# An antibody Fv against a Bacteroidaceae DUF4248 protein

A glutamate, second from the end of the target sequence, lies where both chains of the starting antibody meet it, offering them a charged side chain and a backbone that can hydrogen-bond. The target is a DUF4248 domain-containing protein from Bacteroidaceae. All structures and changes in binding described here are predictions, not measurements.

Target sequence: MKELIEEKKFEMRAYDKVELALLYCPGRSAESALKTLMRWIKQCQPLMQALGGIGYNVRRHRFLRQEVEQIVRHLGEP

Starting Fv: VH: QVQLVQSGAEVKKPGASVKVSCKAFGYTFTDHRMHWVRQAPGQGLEWVGWIDPQIGLARYAQKFQGRVTMTRDTSISTAYMELSRLRSDDTAVYYCARGPPPPSRALSSWGQGTMVTVSS VL: DIQMTQSPSSVSASVGDRVTIACQASQYIYDHLNWYQQRPGKAPQLLIYAASNLQSGVPSRFSGSGSGTDFTLTINSLQPEDFATYYCQQSLYAPFTFGGGTKLEIK

Modelled complex:
Amino acid sequence: MKELIEEKKFEMRAYDKVELALLYCPGRSAESALKTLMRWIKQCQPLMQALGGIGYNVRRHRFLRQEVEQIVRHLGEP
Amino acid sequence: QVQLVQSGAEVKKPGASVKVSCKAFGYTFTDHRMHWVRQAPGQGLEWVGWIDPQIGLARYAQKFQGRVTMTRDTSISTAYMELSRLRSDDTAVYYCARGPPPPSRALSSWGQGTMVTVSS
Amino acid sequence: DIQMTQSPSSVSASVGDRVTIACQASQYIYDHLNWYQQRPGKAPQLLIYAASNLQSGVPSRFSGSGSGTDFTLTINSLQPEDFATYYCQQSLYAPFTFGGGTKLEIK
Repeated sequence: MKELIEEKKFEMRAYDKVELALLYCPGRSAESALKTLMRWIKQCQPLMQALGGIGYNVRRHRFLRQEVEQIVRHLGEP
Repeated sequence: QVQLVQSGAEVKKPGASVKVSCKAFGYTFTDHRMHWVRQAPGQGLEWVGWIDPQIGLARYAQKFQGRVTMTRDTSISTAYMELSRLRSDDTAVYYCARGPPPPSRALSSWGQGTMVTVSS
Repeated sequence: DIQMTQSPSSVSASVGDRVTIACQASQYIYDHLNWYQQRPGKAPQLLIYAASNLQSGVPSRFSGSGSGTDFTLTINSLQPEDFATYYCQQSLYAPFTFGGGTKLEIK
């Protein structure tokens, strides 16, 4: 029998950056998943502008709920 | 070039199960989610679900929850969809389609389709 | 679930005509709207992603527009090979639902 895995439904809330990155990139290391998610965010200029407009802090370890909303708006649900 | 090659047509009786395969070529299989979409004769497209082949994580449309299982074998770059307790209205062409990573979520490459006929 | 409503369900047009197909989402989907062409007996093929971006290899007579809930696919100067069924699809939230399709027939 091959693997049978069902993911919990995605919740719109604050996440640690690594936590959200692993939802987008499951099965990767925390470092690899985070690098990948941050690359997708940086490559999406409208998303970077939206994040800047709500006070996004690149040094913070978490995405706030509003920031997660903007990420999902631009990248789609994980 | 990206190519998805599916298994051949199947004829099943109601109550049986079917397992369709989709072999991927021309890209890193584990980097992209594989979607399954079906189309009943003369009807539109219906999304069934996706599998993330890195760890075998799958998500299904609620209509199919409990009857569909999506799996993969990364050693042969092949995704599978199994549908159980078949009914006549499961008669459809079943497509696999590659979903690129964000921000584009569009189904950029499609298999040729697998006809599944359920008749008593 | 997000319902996608296409109109018209079919359209008859001549070679050289301009054809417009509409798609409406039941919820706000920003620009997460894709268009597919399906020729008879064939698998669908991606035409347009993210509302307005032409997929590689798609002729420039195809264009997409709209955002939010209302989207349009336009085919300028219709060609015989454009005889097909066209589907919209939202890709923001699973399930990634399709519109009911628009069958384009040549007069």

Antibody residues are marked HC (heavy chain) or LC (light chain), and unmarked residues belong to the target. Numbering runs sequentially along each chain, without an antibody scheme. Each step makes one change to the parent sequence, meaning the best design so far.

## CDR-H2 and the target loop around P26

Step 1. HC L57, in CDR-H2, rests against I5, E6 and E7 near the target's N-terminus. What does HC L57->Y do?

Result: The design ranks better and becomes the parent sequence. The pose shifts, and the tyrosine lies against P26. HC D52 gains a salt bridge to R28, HC Q54 hydrogen-bonds to R28, and HC R33 bonds to the Y24 backbone. Lost are the HC A58 backbone bond to I5, the HC R59 salt bridge to E77 and the HC Q54 contact with G27. Aromatic rings stack well on proline, though the gain may come from the whole rearrangement.

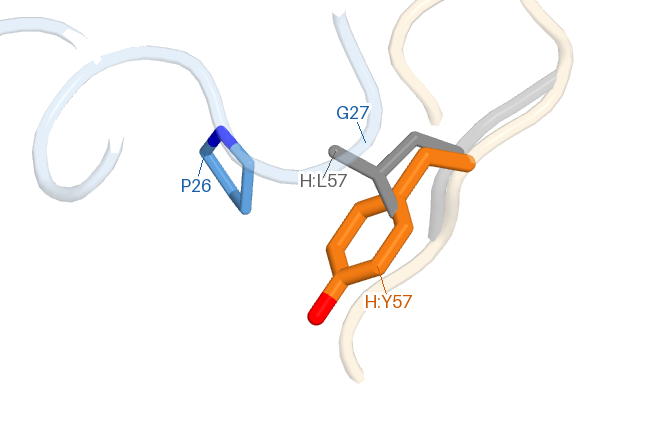
HC L57->Y near P26 and G27, with the old binder overlaid on the new pose, the old side chain gray, the new one orange and target residues blue. Here and below, any dashes link polar atoms that lie close in one sampled model; the description keeps to bonds found in a majority of the models.

Step 2. HC D52 now forms a salt bridge with R28. How does HC D52->E fare, with the same charge on a longer side chain?

Result: Predicted binding is far weaker, and the aspartate stays. The variant cannot be placed reliably on the target. Charge alone seems insufficient, and the extra methylene may push the carboxylate out of position.

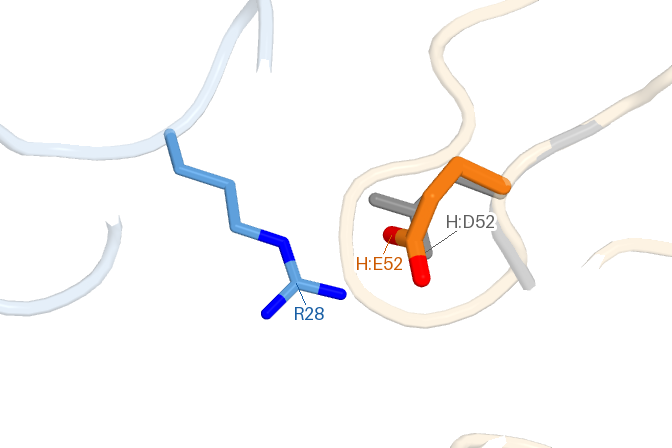
HC D52->E near R28, with the variant overlaid on the parent's pose.

## CDR-H3 and the target's C-terminal tail

Step 3. HC R105, in CDR-H3, lies against G76 and hydrogen-bonds to the E77 backbone. What follows from HC R105->M?

Result: The variant ranks far worse and is dropped, with no dependable pose. Methionine is long and flexible but lacks arginine's charge and hydrogen-bond donors, which the tail probably needs in a partner.

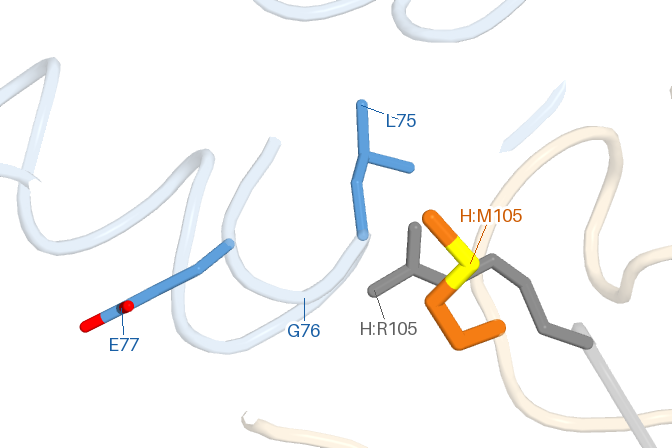
HC R105->M beside L75, G76 and E77.

Step 4. Glutamine is polar and can donate hydrogen bonds. What happens when HC R105->Q replaces the same arginine at G76 and E77?

Result: This change is also expected to hurt greatly, and the arginine is retained. Again the complex is uncertain. Taken together, the two replacements suggest a need for positive charge, or for reach and hydrogen bonding in the same side chain.

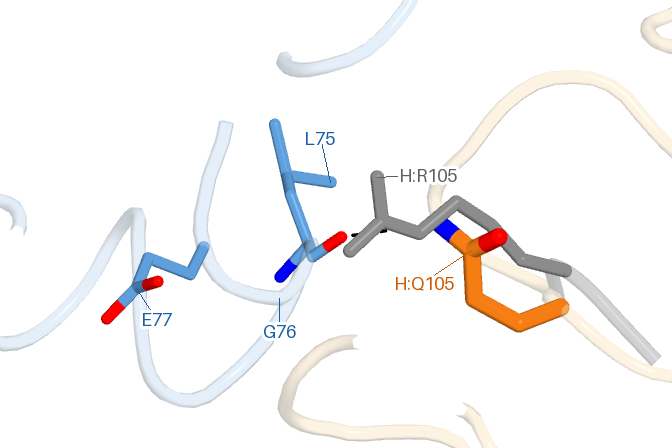
HC R105->Q beside L75, G76 and E77.

## The light chain at the end of the target's last helix

Step 5. LC H32, in CDR-L1, hydrogen-bonds to the R73 backbone and touches L75 and G76. What is the effect of LC H32->I?

Result: Predicted binding is much weaker, so the histidine remains. No trustworthy pose emerges. A helix leaves backbone carbonyls exposed at its C-terminal end, and isoleucine's inability to bond to them is a plausible cause.

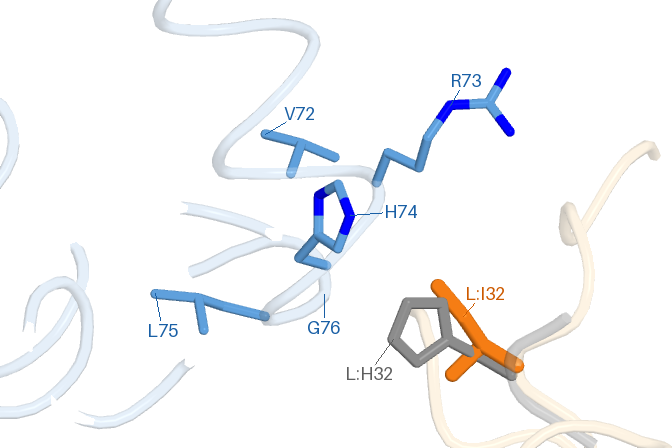
LC H32->I near V72 through G76, with the variant overlaid on the parent's pose.

Step 6. LC L92, in CDR-L3, contacts G76 and E77, and its backbone hydrogen-bonds to that of E77. How does LC L92->K compare?

Result: It ranks far worse and is set aside, its placement unresolved. A lysine near a glutamate looks attractive, but this side chain probably occupies a sheltered spot where a charge is costly to bury.

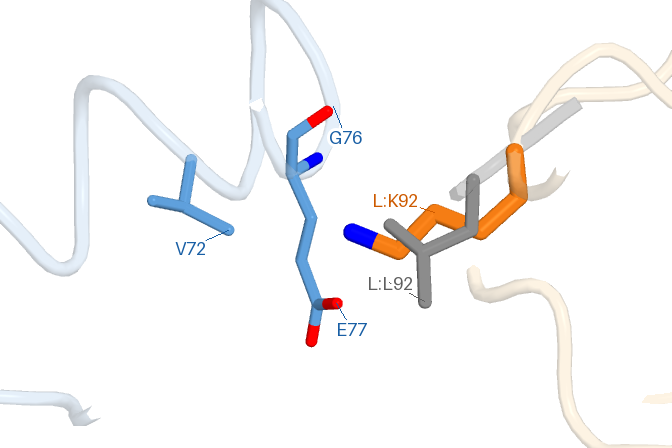
LC L92->K beside V72, G76 and E77.

Step 7. With the leucine still against G76 and E77 in the parent sequence, what does LC L92->F do?

Result: The modelled interface improves greatly, and the change is carried forward. Phenylalanine preserves the leucine's contacts and backbone bond while also reaching V72. The larger nonpolar surface likely covers the helix end more fully, which also fits lysine's poor showing.

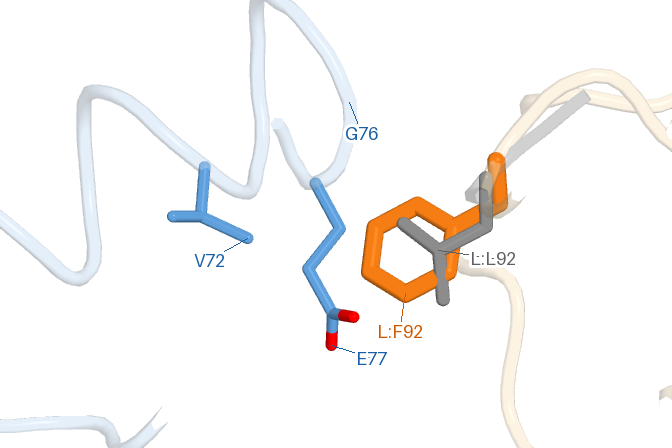
LC L92->F beside V72, G76 and E77.

## CDR-H2 along P26, G27 and R28

Step 8. HC D52 still pairs with R28. What comes of HC D52->H?

Result: The variant ranks far worse and is discarded. Its pose is too uncertain to interpret, but a mostly neutral histidine presumably cannot replace the salt bridge.

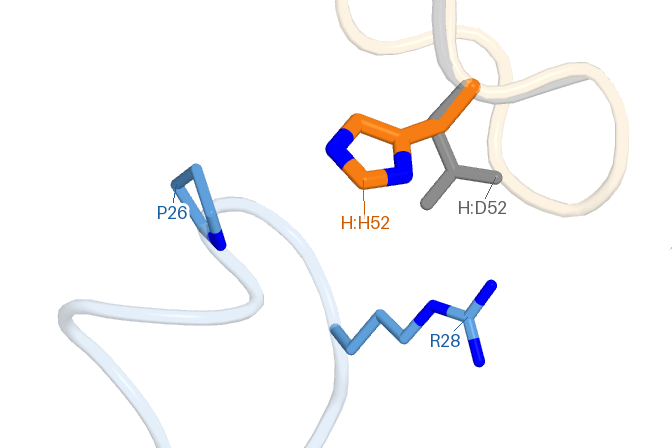
HC D52->H near P26 and R28, with the variant overlaid on the parent's pose.

Step 9. HC I55 sits against G27 and R28. How does the smaller, more polar side chain of HC I55->T fare?

Result: Predicted binding is essentially unchanged, and the parent sequence keeps isoleucine. Threonine touches the same residues. Both side chains branch at the beta carbon, and that shared shape may be enough here.

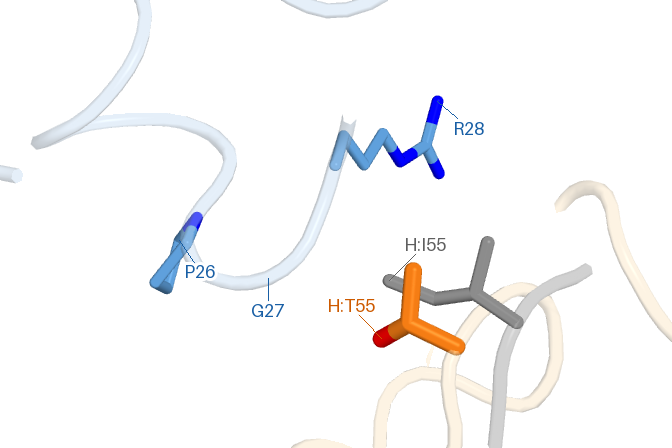
HC I55->T beside P26, G27 and R28.

Step 10. HC Y57 covers P26 and G27. What happens with HC Y57->S, which has a hydroxyl but no ring?

Result: The modelled interface deteriorates, so the tyrosine stays. Serine hydrogen-bonds to the P26 backbone, and HC R59 gains a bond to the P78 backbone. These apparently do not repay the lost ring contact, perhaps because exposed hydrogen bonds compete with water.

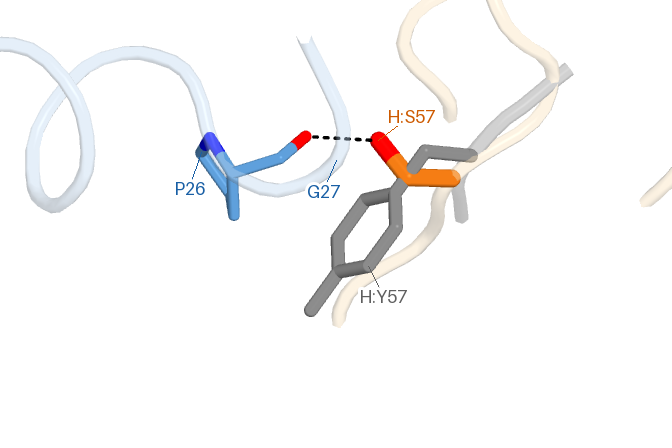
HC Y57->S beside P26 and G27.

## Heavy-chain contacts at W40 and R28

Step 11. HC P103, part of a run of prolines in CDR-H3, touches C44. What does HC P103->V do?

Result: The change is expected to hurt and is not kept. Valine contacts W40 and L75 instead, while HC P101 loses its contact with W40. Proline restricts the backbone, so replacing it may disturb the loop shape that positions its neighbours.

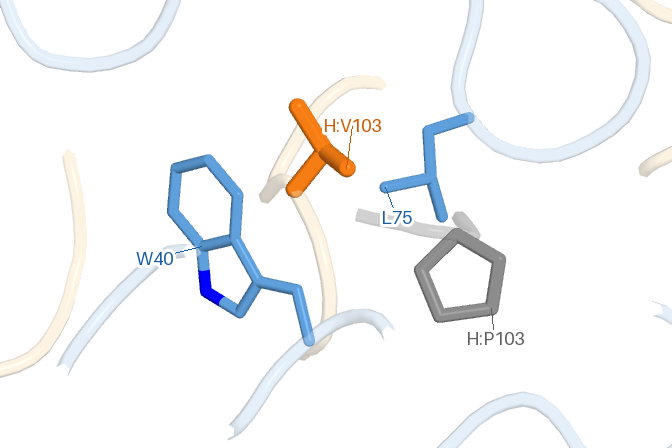
HC P103->V near W40 and L75, with the old binder overlaid on the new pose.

Step 12. HC Q54, in CDR-H2, lies against R28 and hydrogen-bonds to it. What does a negative charge bring, through HC Q54->E?

Result: The variant ranks about the same, and glutamine remains. Glutamate still touches R28 but forms neither the hydrogen bond nor a salt bridge. With HC D52 already paired to that arginine, another acid may have little to add.

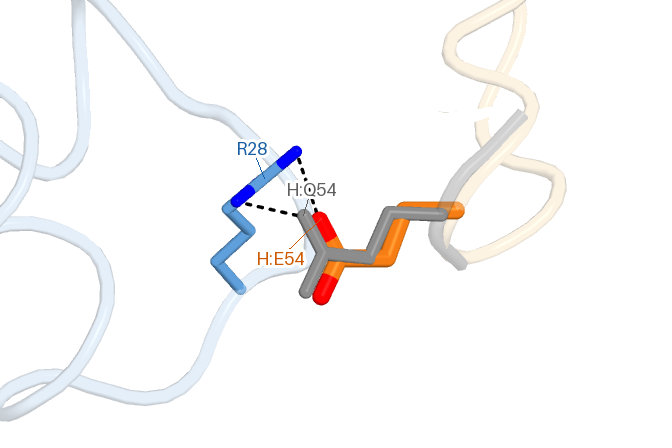
HC Q54->E beside R28.

Step 13. HC P101, in CDR-H3, rests on W40. How does HC P101->Y compare?

Result: Predicted binding is weaker, and the proline is retained. Tyrosine only grazes R39, W40 and Q43. HC R105 gains a hydrogen bond to the L75 backbone, but HC P102 loses contact with L75. The compact proline seems to fit against the tryptophan better than a large aromatic does.

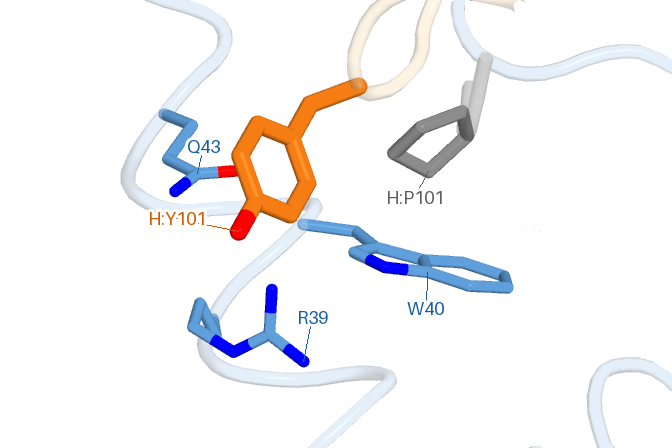
HC P101->Y beside R39, W40 and Q43.

## The charged side chains of E77 and R28

Step 14. LC Y93, in CDR-L3, leans against E77. What is the effect of LC Y93->S?

Result: The change is expected to help and joins the parent sequence. Serine keeps the contact with E77 and adds a hydrogen bond to it. Its short side chain probably places a hydroxyl where tyrosine's distant one cannot go.

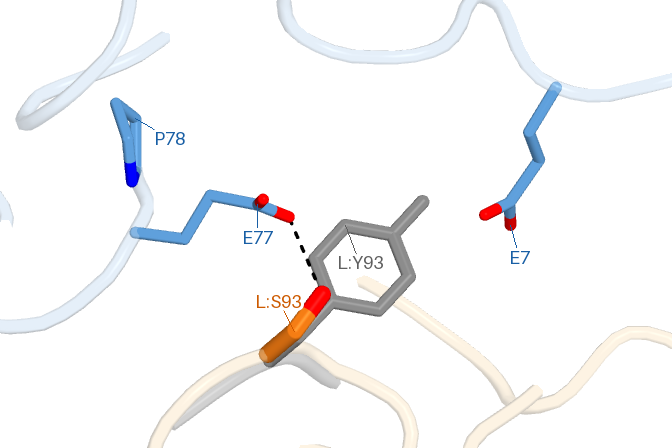
LC Y93->S beside E7, E77 and P78.

Step 15. HC D52 holds its salt bridge to R28. What happens with the bulky HC D52->W?

Result: The design ranks worse, and aspartate stays. Tryptophan contacts C25, R28 and W40, but the salt bridge disappears, as do the contacts of HC W50 with P26 and HC Q54 with R28. The new packing may explain why it costs less than glutamate or histidine. All three results suggest that a short acid suits this position best.

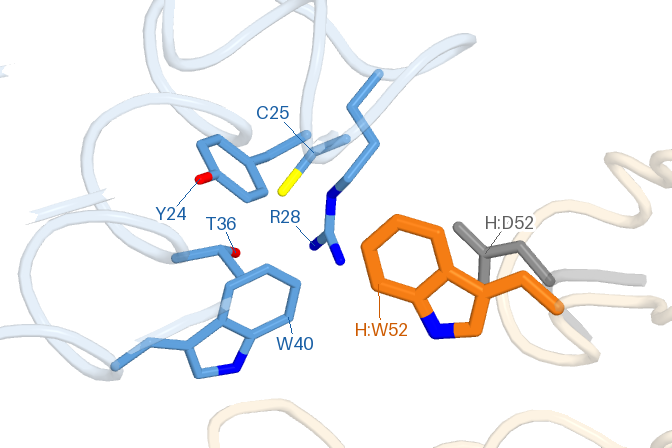
HC D52->W among Y24, C25, R28, T36 and W40.

## The whole interface

The best design is that of step 14, combining HC L57->Y / LC L92->F / LC Y93->S. It ranks far better than the start, and its interface is predicted with confidence.

Final Fv: VH: QVQLVQSGAEVKKPGASVKVSCKAFGYTFTDHRMHWVRQAPGQGLEWVGWIDPQIGYARYAQKFQGRVTMTRDTSISTAYMELSRLRSDDTAVYYCARGPPPPSRALSSWGQGTMVTVSS VL: DIQMTQSPSSVSASVGDRVTIACQASQYIYDHLNWYQQRPGKAPQLLIYAASNLQSGVPSRFSGSGSGTDFTLTINSLQPEDFATYYCQQSFSAPFTFGGGTKLEIK

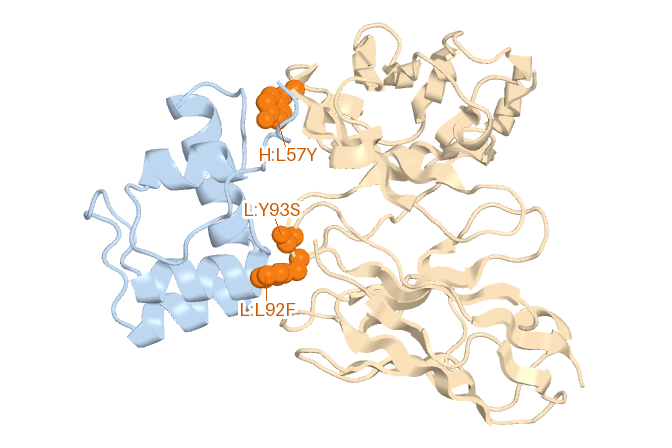
The final complex, with the target pale blue, the binder pale orange and side chains that differ from the start as orange spheres.

Along the target's last helix and tail, the predictions favor hydrogen bonds to exposed backbone, from histidine at LC 32 and arginine at HC 105. They also favor a large nonpolar ring at LC 92, reaching V72, and a small hydroxyl at LC 93 for E77.

At the loop from P26 to R28, they favor an aromatic ring at HC 57 and aspartate at HC 52, while HC 54 and HC 55 each tolerate a similarly shaped replacement. Around W40 and C44, they favor prolines at HC 101 and HC 103. HC R33, HC W50, HC R59 (now paired with E7), HC P102 and LC Y30 also contact the target, but their preferences are untested.

The predictions argue against lengthening or neutralizing the acid at HC 52, putting lysine at LC 92, replacing the side chains that bond to the R73 and E77 backbones, and giving up the HC 57 ring or the CDR-H3 prolines.